# Side-chain requirements of a minibinder against a staphylococcal Abi family protein

## The target and its site

The target was an Abi family protein from Staphylococcus carnosus, possibly represented here by a single domain.

Target sequence: MKDINAIKTYLKTSKESKPYLSCKEQVILLKDRGLIIDNEEFALLQLEIISYYSLINAYSHFFKDKDNDHFVENTHFRDLFHCYQNDMRLKIMLKTLEEMIYMH

The binding site was largely helical and was concerned with two kinds of surface: a polar patch that included Gln85, Asn86 and Arg89, and a mostly hydrophobic stretch running from Leu90 to Ile101. The binder was a 92-residue minibinder that met this site with its first, second and fifth strands, its first helix and the loop preceding that helix.

Starting binder sequence: DINRTQLSVRQLPDGSWEKKEQLESDDPNPENRKPMGLPREVLDELLDIGSKVMNAGEPNPSGSKTLEEYGVILSASLDPEDTLTLVIERIQ

Structure prediction before any mutation:
Amino acid sequence: MKDINAIKTYLKTSKESKPYLSCKEQVILLKDRGLIIDNEEFALLQLEIISYYSLINAYSHFFKDKDNDHFVENTHFRDLFHCYQNDMRLKIMLKTLEEMIYMH
Amino acid sequence: DINRTQLSVRQLPDGSWEKKEQLESDDPNPENRKPMGLPREVLDELLDIGSKVMNAGEPNPSGSKTLEEYGVILSASLDPEDTLTLVIERIQ
Repeated sequence: MKDINAIKTYLKTSKESKPYLSCKEQVILLKDRGLIIDNEEFALLQLEIISYYSLINAYSHFFKDKDNDHFVENTHFRDLFHCYQNDMRLKIMLKTLEEMIYMH
Repeated sequence: DINRTQLSVRQLPDGSWEKKEQLESDDPNPENRKPMGLPREVLDELLDIGSKVMNAGEPNPSGSKTLEEYGVILSASLDPEDTLTLVIERIQ
């Protein structure tokens, strides 16, 4: 498992568009960028289920200043998770309502 | 014909989603129980109400809007168990 310095070096030198980091390495990177992770076990589980791309990359722009790798002060992992949760609920409701009132 | 459509959605602790679908009609004849058939813009309005209710930050928020041109009343509510309910009902 890479420490934070090895993670940063790996990301800088990788030729891949999506370099691999384990979920534990992803948590290390997120903390280094200023994200507050109140429940690390929960965060690891969500990163495994949802993915870094779909959870973090998709919603980070709400919590970062332009061109900044660091989250604004007092940003919590659950803030990004709630964005994801709200979007998923609305998607499920739209799809289900379309089936209930007109479709196909 | 269907005159009321209700959908409730809540996320379970395991991350899966629980849905409850309810369709109501005042006509018992199955051949007359056709879907409401409303255009997409009605759903967009309903989801907008739902989003505002979901993000209101108060206990048991709710909202409603009457769309006279479509003959429906739209409503949304969020309960303390984090169940969001959306309703489309024909104006009687």

Each variant was built on, and compared with, the best design available at that point, here called the template. All structures and binding effects described below were computed, and experiments would be needed to confirm them.

## The first two strands and the first helix

Thr5Val yielded a binder predicted to grip the target just as firmly as the template, which was still the starting design. Threonine and valine are similar in shape, and each rested against target Met100 and Ile101 from the binder's first strand. The hydroxyl group therefore seemed dispensable, although binder Ile88 lost its contact with Ile101. The template was unchanged.

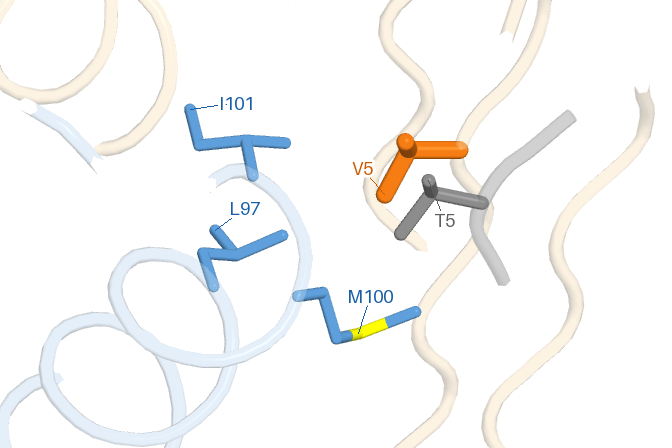
Thr5Val near target Leu97, Met100 and Ile101, with the old side chain in gray, the new one in orange and target residues in blue. Dashes in these pictures mark polar contacts in a single prediction; the text follows the consensus of the predictions, so the two can differ.

Lys19Arg was classified as neutral for predicted affinity and was not adopted. On the second strand, lysine had lain against target Ile92 and Thr96 and formed a hydrogen bond with the latter. Arginine kept that bond and the Ile92 contact but lay less closely along Thr96, suggesting that either long, basic donor could serve.

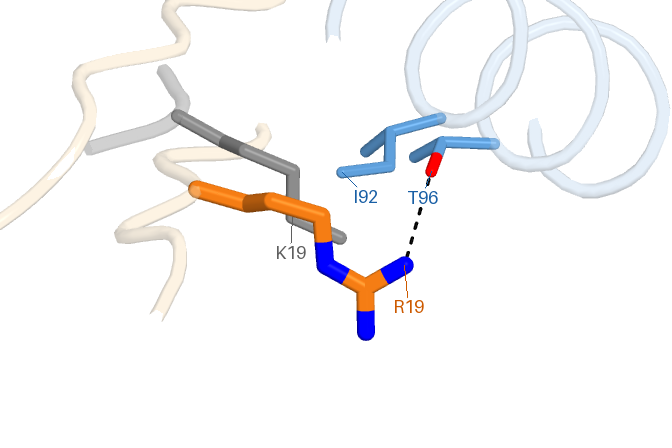
Lys19Arg beside target Ile92 and Thr96.

According to the prediction, Met54Gln made the binder better at holding the target. Methionine, in the first helix, had touched target Asn86, Arg89 and Leu90 without forming hydrogen bonds. Glutamine remained against Asn86 and Leu90, while its amide bonded to the Asn86 backbone and to Arg89. A polar tip on a side chain of similar length probably suited this boundary between polar and hydrophobic surface. Elsewhere, the backbone pairing of binder Gly37 with target Ile101 gave way to bonds from binder Met36 and Leu38 to target Tyr102, and binder Val9 lost its backbone bond to Arg89. This variant became the template.

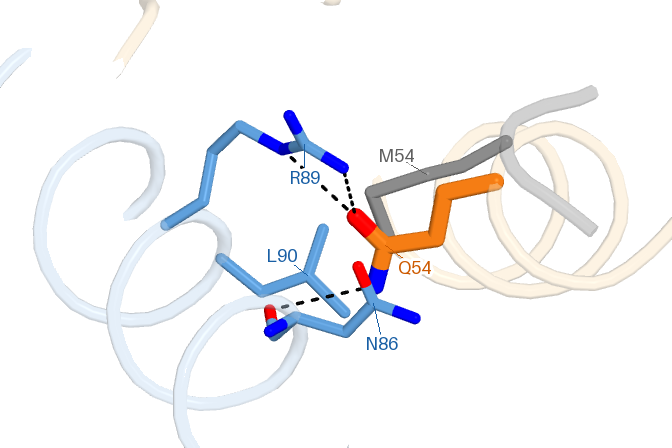
Met54Gln among target Asn86, Arg89 and Leu90.

Arg40Lys produced a binder expected to grip far less firmly, and it was discarded. Arginine, also in the first helix, had formed a salt bridge with target Glu98 and touched Met103. With lysine, no reliable arrangement of the complex emerged. Since the positive charge was preserved, the contacts offered no clear explanation for so large an effect.

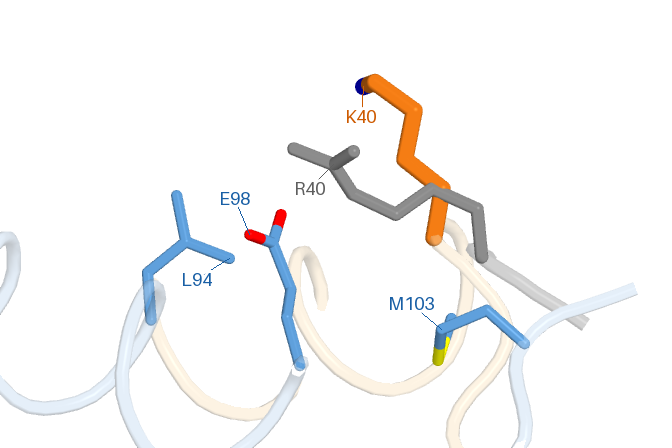
Arg40Lys near target Leu94, Glu98 and Met103, with the variant laid onto the earlier design's pose.

The combination of Leu7Ser, Glu21Met and Leu47Ile was classified as strongly reducing predicted affinity, and the template was retained. Binder Leu7 had reached from the first strand to target Met93, Thr96, Leu97 and Met100, whereas the small, polar serine touched only Leu97. Met21 preserved the contacts with target Thr96 and Met100, and Ile47 that with Leu94, but binder Lys19 disengaged from Thr96. Lost hydrophobic coverage at position 7 was a plausible cause, though the mutations were not separated.

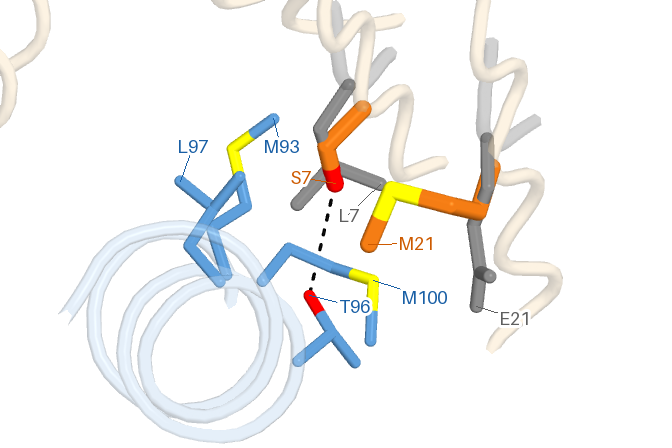
Leu7Ser and Glu21Met facing target Met93, Thr96, Leu97 and Met100.

## The polar patch and the edge around Met100

According to the prediction, Gln11Asn, Gly37Asn and Pro80Ala together improved the binder's hold. Gln11, on the first strand, had formed a hydrogen bond with target Gln85. The shorter asparagine lay against Gln85 and Arg89 and bonded to Asn86 instead. Backbone hydrogen bonds also appeared from binder Val9, Leu12 and Pro13 to target Arg89, Gln85 and Arg78, respectively, while binder Asn55 lost its bond to Asn86.

In the loop, Gly37 had only grazed target Tyr102 and His104, whereas Asn37 made a backbone-to-backbone bond with Ile101 and rested against His104. Position 80 had no persistent target contact as either residue. A closer fit at both ends of the site may have explained the gain, but no single mutation could be credited. All three entered the template.

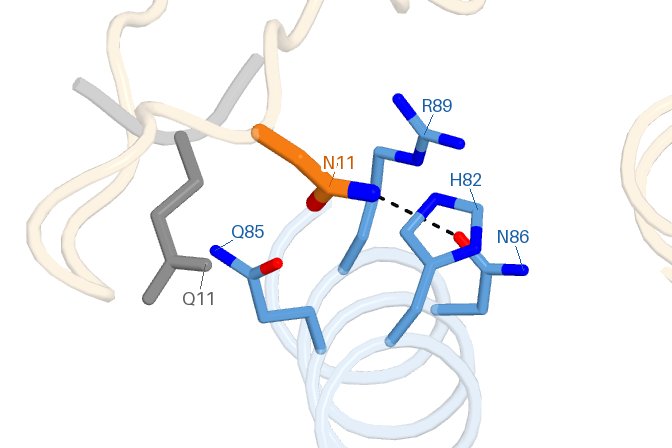
Gln11Asn near target His82, Gln85, Asn86 and Arg89, with the old binder laid onto the new pose.

Asp1Ser, Lys19Arg and Glu21Arg yielded a binder whose modelled grip matched that of the template, and they were not carried forward. Position 1 remained clear of the target, and Arg19 maintained the hydrogen bond to target Thr96. Arg21 lay against Thr96 and Met100 as glutamate had done. The sign of the charge at this second-strand position thus appeared to matter little beside these uncharged residues.

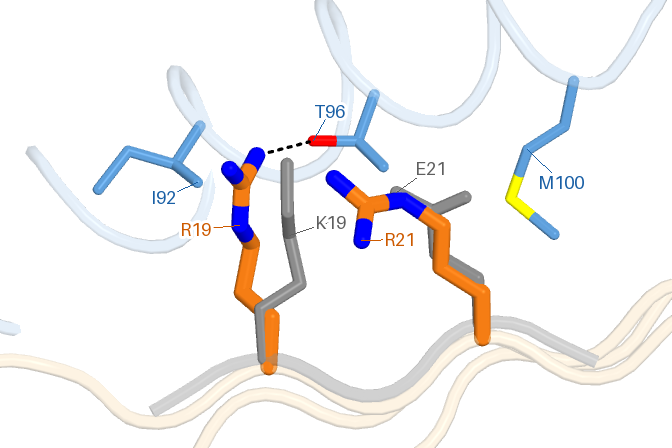
Glu21Arg and Lys19Arg alongside target Ile92, Thr96 and Met100.

Gln6Glu fell into the neutral class for computed affinity and was set aside. Both side chains made only glancing contact with target Met100 from the first strand. Binder Asn11 exchanged its bond to Asn86 for one to the Gln85 backbone, and binder Pro13 lost its bond to Arg78, so these particular bonds did not appear essential.

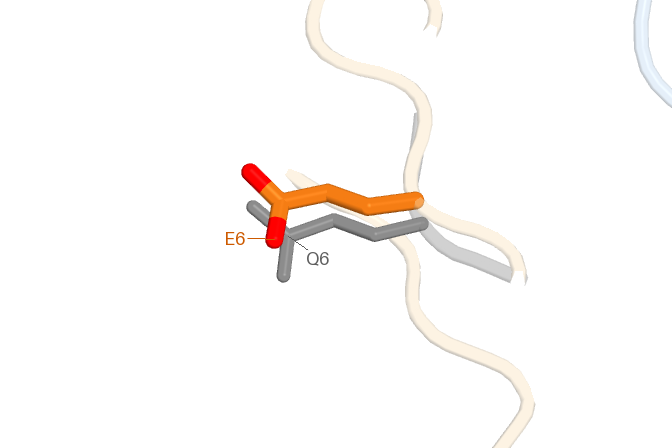
Gln6Glu, with no target residue close enough to be drawn.

The prediction indicated that Leu7Ala, Asn11Gln and Gln54Met made the binder worse at holding the target, and the template was kept. Alanine still touched target Met93 and Leu97 but no longer reached Thr96 or Met100. The other mutations restored starting residues: Gln11 bonded to Gln85 rather than Asn86, and Met54 lacked the amide's bonds to Asn86 and Arg89. The backbone bonds from binder Val9, Leu12 and Pro13 also disappeared. The decline agreed with the earlier gains, although the share due to Leu7Ala was unknown.

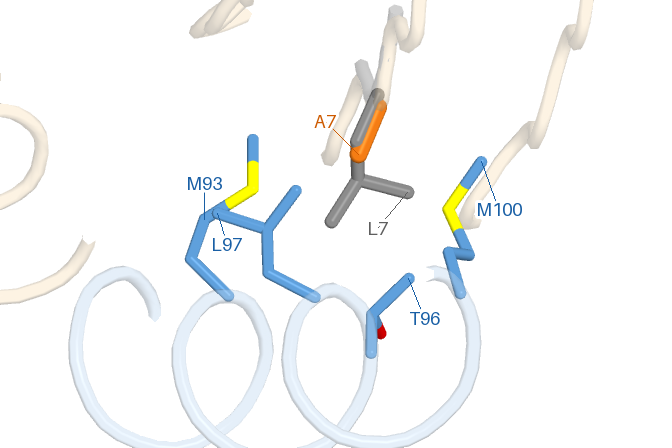
Leu7Ala facing target Met93, Thr96, Leu97 and Met100, with the old binder laid onto the new pose.

Glu21Asp, Pro35Glu and Arg40Asn gave a binder predicted to grip about as firmly as the template, which remained in place. The shorter Asp21 retained target Met100 but lost Thr96. In the loop, Pro35 had brushed Ile101, and glutamate made similarly faint contact with Ile101, Tyr102 and His104. Asn40 gave up both the Leu94 contact and the Glu98 salt bridge. That bridge was apparently dispensable in this combination, so its loss alone was an unlikely explanation for the Arg40Lys result.

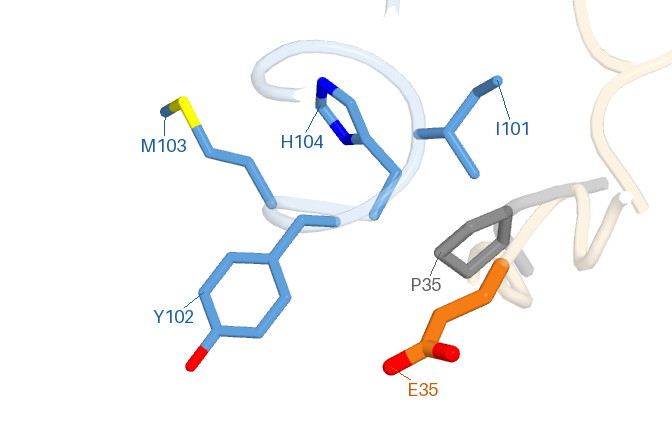
Pro35Glu near target Ile101, Tyr102, Met103 and His104.

Lys19Arg, now tested alone on the updated template, was classified as neutral for predicted affinity and was again left out. Arginine preserved the hydrogen bond to target Thr96 while losing lysine's close fit against that residue, as it had in the starting design.

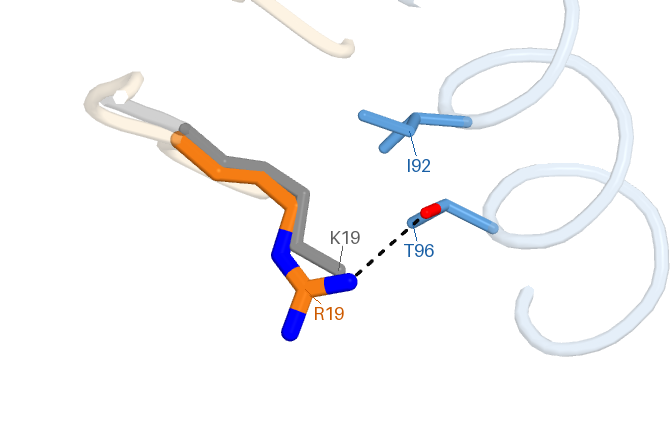
Lys19Arg next to target Ile92 and Thr96.

## The helical face from Asn86 to Ile101

According to the prediction, Leu38Glu, Arg40Tyr and Leu47Lys left the binder far worse at holding the target, and none was retained. Leu38 had only skimmed target Ile101 and Tyr102, whereas glutamate sat against Ile101. Tyr40 replaced the Glu98 salt bridge with a hydrogen bond and no longer touched Leu94. In the first helix, Leu47 had covered target Leu90 and Leu94, but lysine reached only Leu94. Placing charges against hydrophobic side chains may have been costly, because charged groups lose favorable contact with water there.

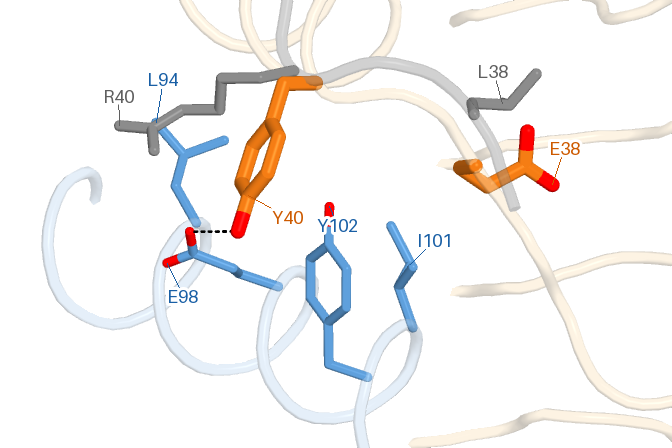
Arg40Tyr and Leu38Glu near target Leu94, Glu98, Ile101 and Tyr102.

Glu21Met alone yielded a binder expected to grip less firmly than the template, and it was rejected. Glutamate had touched target Thr96 and Met100, while methionine touched only Met100. Binder Thr5 and Leu7 also lost contact with Met100. Aspartate had likewise lost Thr96 without an overall penalty, so the contacts explained the result poorly, and a charged side chain may simply have suited this position better. The mutation could also have contributed to the earlier decline in the variant containing Leu7Ser.

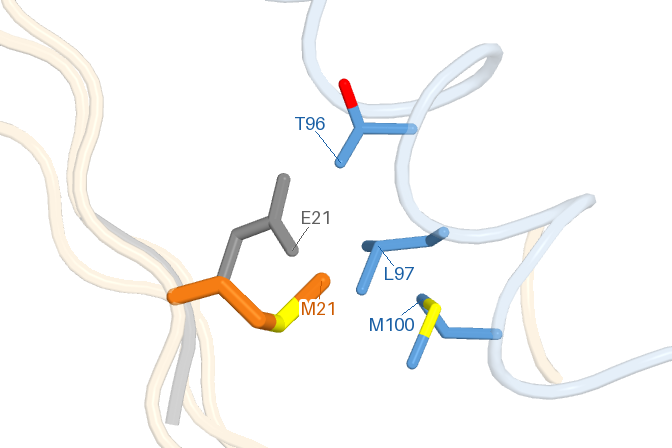
Glu21Met beside target Thr96, Leu97 and Met100.

The variant combining Asn11Tyr, Arg40Phe and Leu78Asp was classified as strongly reducing predicted affinity and was dropped. In the template, Asn11 had fitted among target Gln85, Asn86 and Arg89, Arg40 had engaged Leu94 and Glu98, and Leu78, on the fourth strand, had just brushed Arg89. The variant could not be placed on the target with confidence. Crowding by the aromatic rings or disturbance of the binder's fold by aspartate were possible causes, but could not be distinguished.

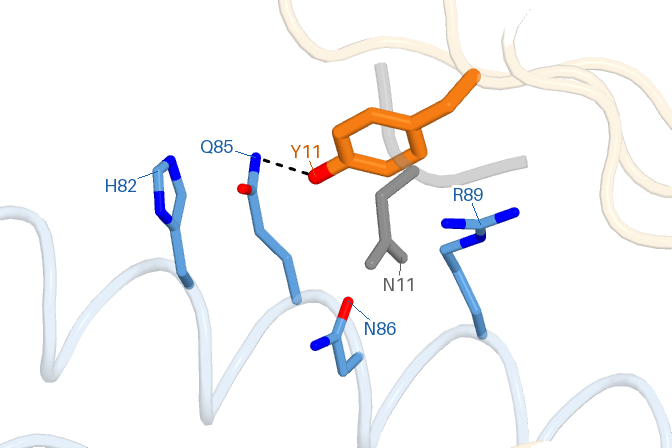
Asn11Tyr near target His82, Gln85, Asn86 and Arg89.

According to the prediction, Thr5Trp, Asp14Val and Leu84Gln greatly weakened the binder's hold, leaving the template unchanged. Thr5 had rested against target Met100, the loop residue Asp14 had grazed Phe42, and Leu84 had lain against Arg89 and Met93 from the fifth strand. No dependable complex was obtained, so new contacts could not be assessed. Excess bulk at position 5 or added polarity beside Met93 might have been responsible.

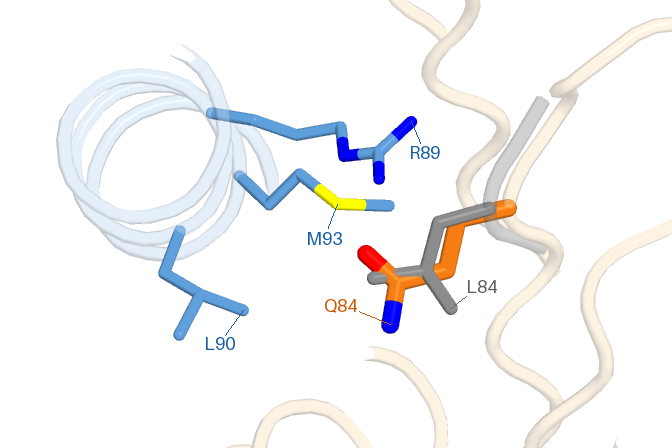
Leu84Gln near target Arg89, Leu90 and Met93, with the variant laid onto the earlier design's pose.

Ile88Asp yielded a binder predicted to grip far less firmly, and it was not kept. The binder's Ile88, on the fifth strand, had made a hydrophobic contact with target Ile101, and the aspartate variant had no well-defined binding arrangement. Because that contact had vanished harmlessly with Thr5Val, the damage more probably arose from introducing a charge into nonpolar surroundings, perhaps also unsettling the binder's own fold.

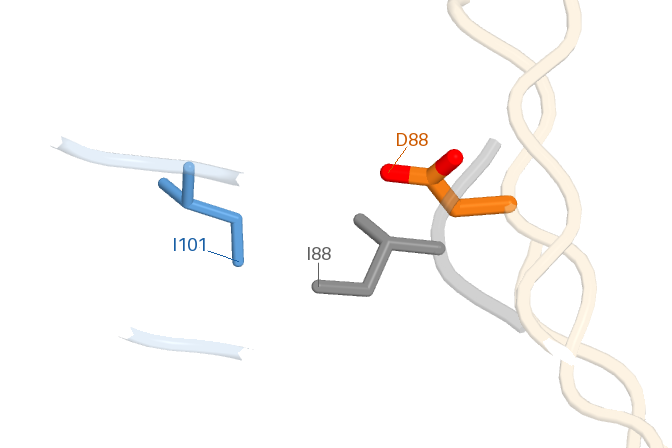
Ile88Asp beside target Ile101, with the variant laid onto the earlier design's pose.

Leu38Ile, Leu47Ser and Leu84Arg were together classified as reducing computed affinity and were not adopted. Ile38 made closer contact with target Ile101 than leucine had, but Ser47 retained only Leu94 and lost Leu90. Arg84 preserved the Arg89 and Met93 contacts and added a hydrogen bond to Asn86, while bringing its positive charge close to that of Arg89. The binder shifted on the target: its Arg4 bonded to the backbone of Met100 and Ile101, and its Leu7 left Met93 and Thr96. Repulsion and poorer hydrophobic coverage may have outweighed the new bonds.

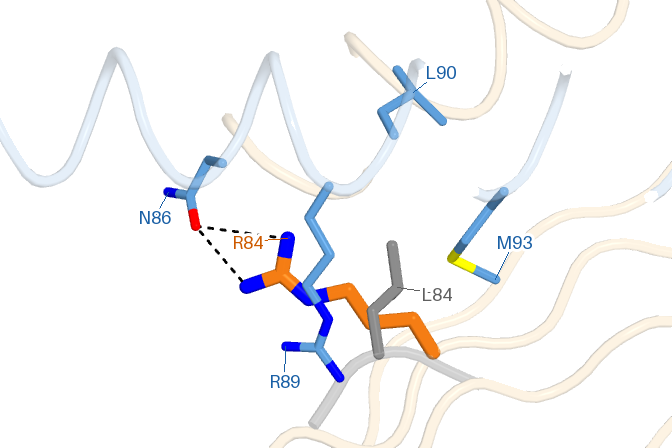
Leu84Arg among target Asn86, Arg89, Leu90 and Met93.

## The resulting design

The best design carried Met54Gln together with Gln11Asn, Gly37Asn and Pro80Ala. It was predicted to bind far better than the starting design, and its interface was modelled with confidence.

Final binder sequence: DINRTQLSVRNLPDGSWEKKEQLESDDPNPENRKPMNLPREVLDELLDIGSKVQNAGEPNPSGSKTLEEYGVILSASLDAEDTLTLVIERIQ

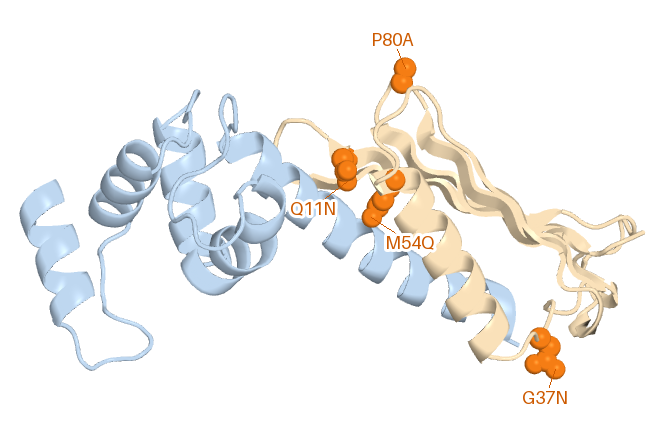
The whole final complex, with the target in pale blue, the binder in pale orange and side chains that differ from the starting design as orange spheres.

## What the predictions favored

At the polar patch, the predictions favored uncharged amides. The clearest case was binder Gln54, which bonded to target Asn86 and Arg89. Asn11 at this patch and Asn37 at the opposite end of the site were supported only as part of a combination. Binder Trp17, against the target surface from Tyr84 to Ile92, and Asp82, paired with Arg89, were prominent contacts that were never mutated.

Along the hydrophobic stretch, the predictions favored keeping full-sized aliphatic residues: binder Leu7 over target Met93, Leu97 and Met100, Leu47 over Leu90 and Leu94, Leu84 against Arg89 and Met93, and Ile88 against Ile101. Every variant that made one of these smaller, polar or charged fared worse in the models, although only Ile88Asp was tested alone. Binder Val9, Leu43 and Leu86 completed this surface but went untested.

The margins were more permissive, accepting threonine or valine at binder position 5, glutamine or glutamate at 6, lysine or arginine at 19, and either charge at 21. Arginine remained a reasonable choice at 40, where asparagine was tolerated in combination. The predictions argued against lysine at 40, methionine at 21 and aspartate at 88, and more tentatively against aromatic rings at 5, 11 or 40 and a positive charge at 84, beside target Arg89.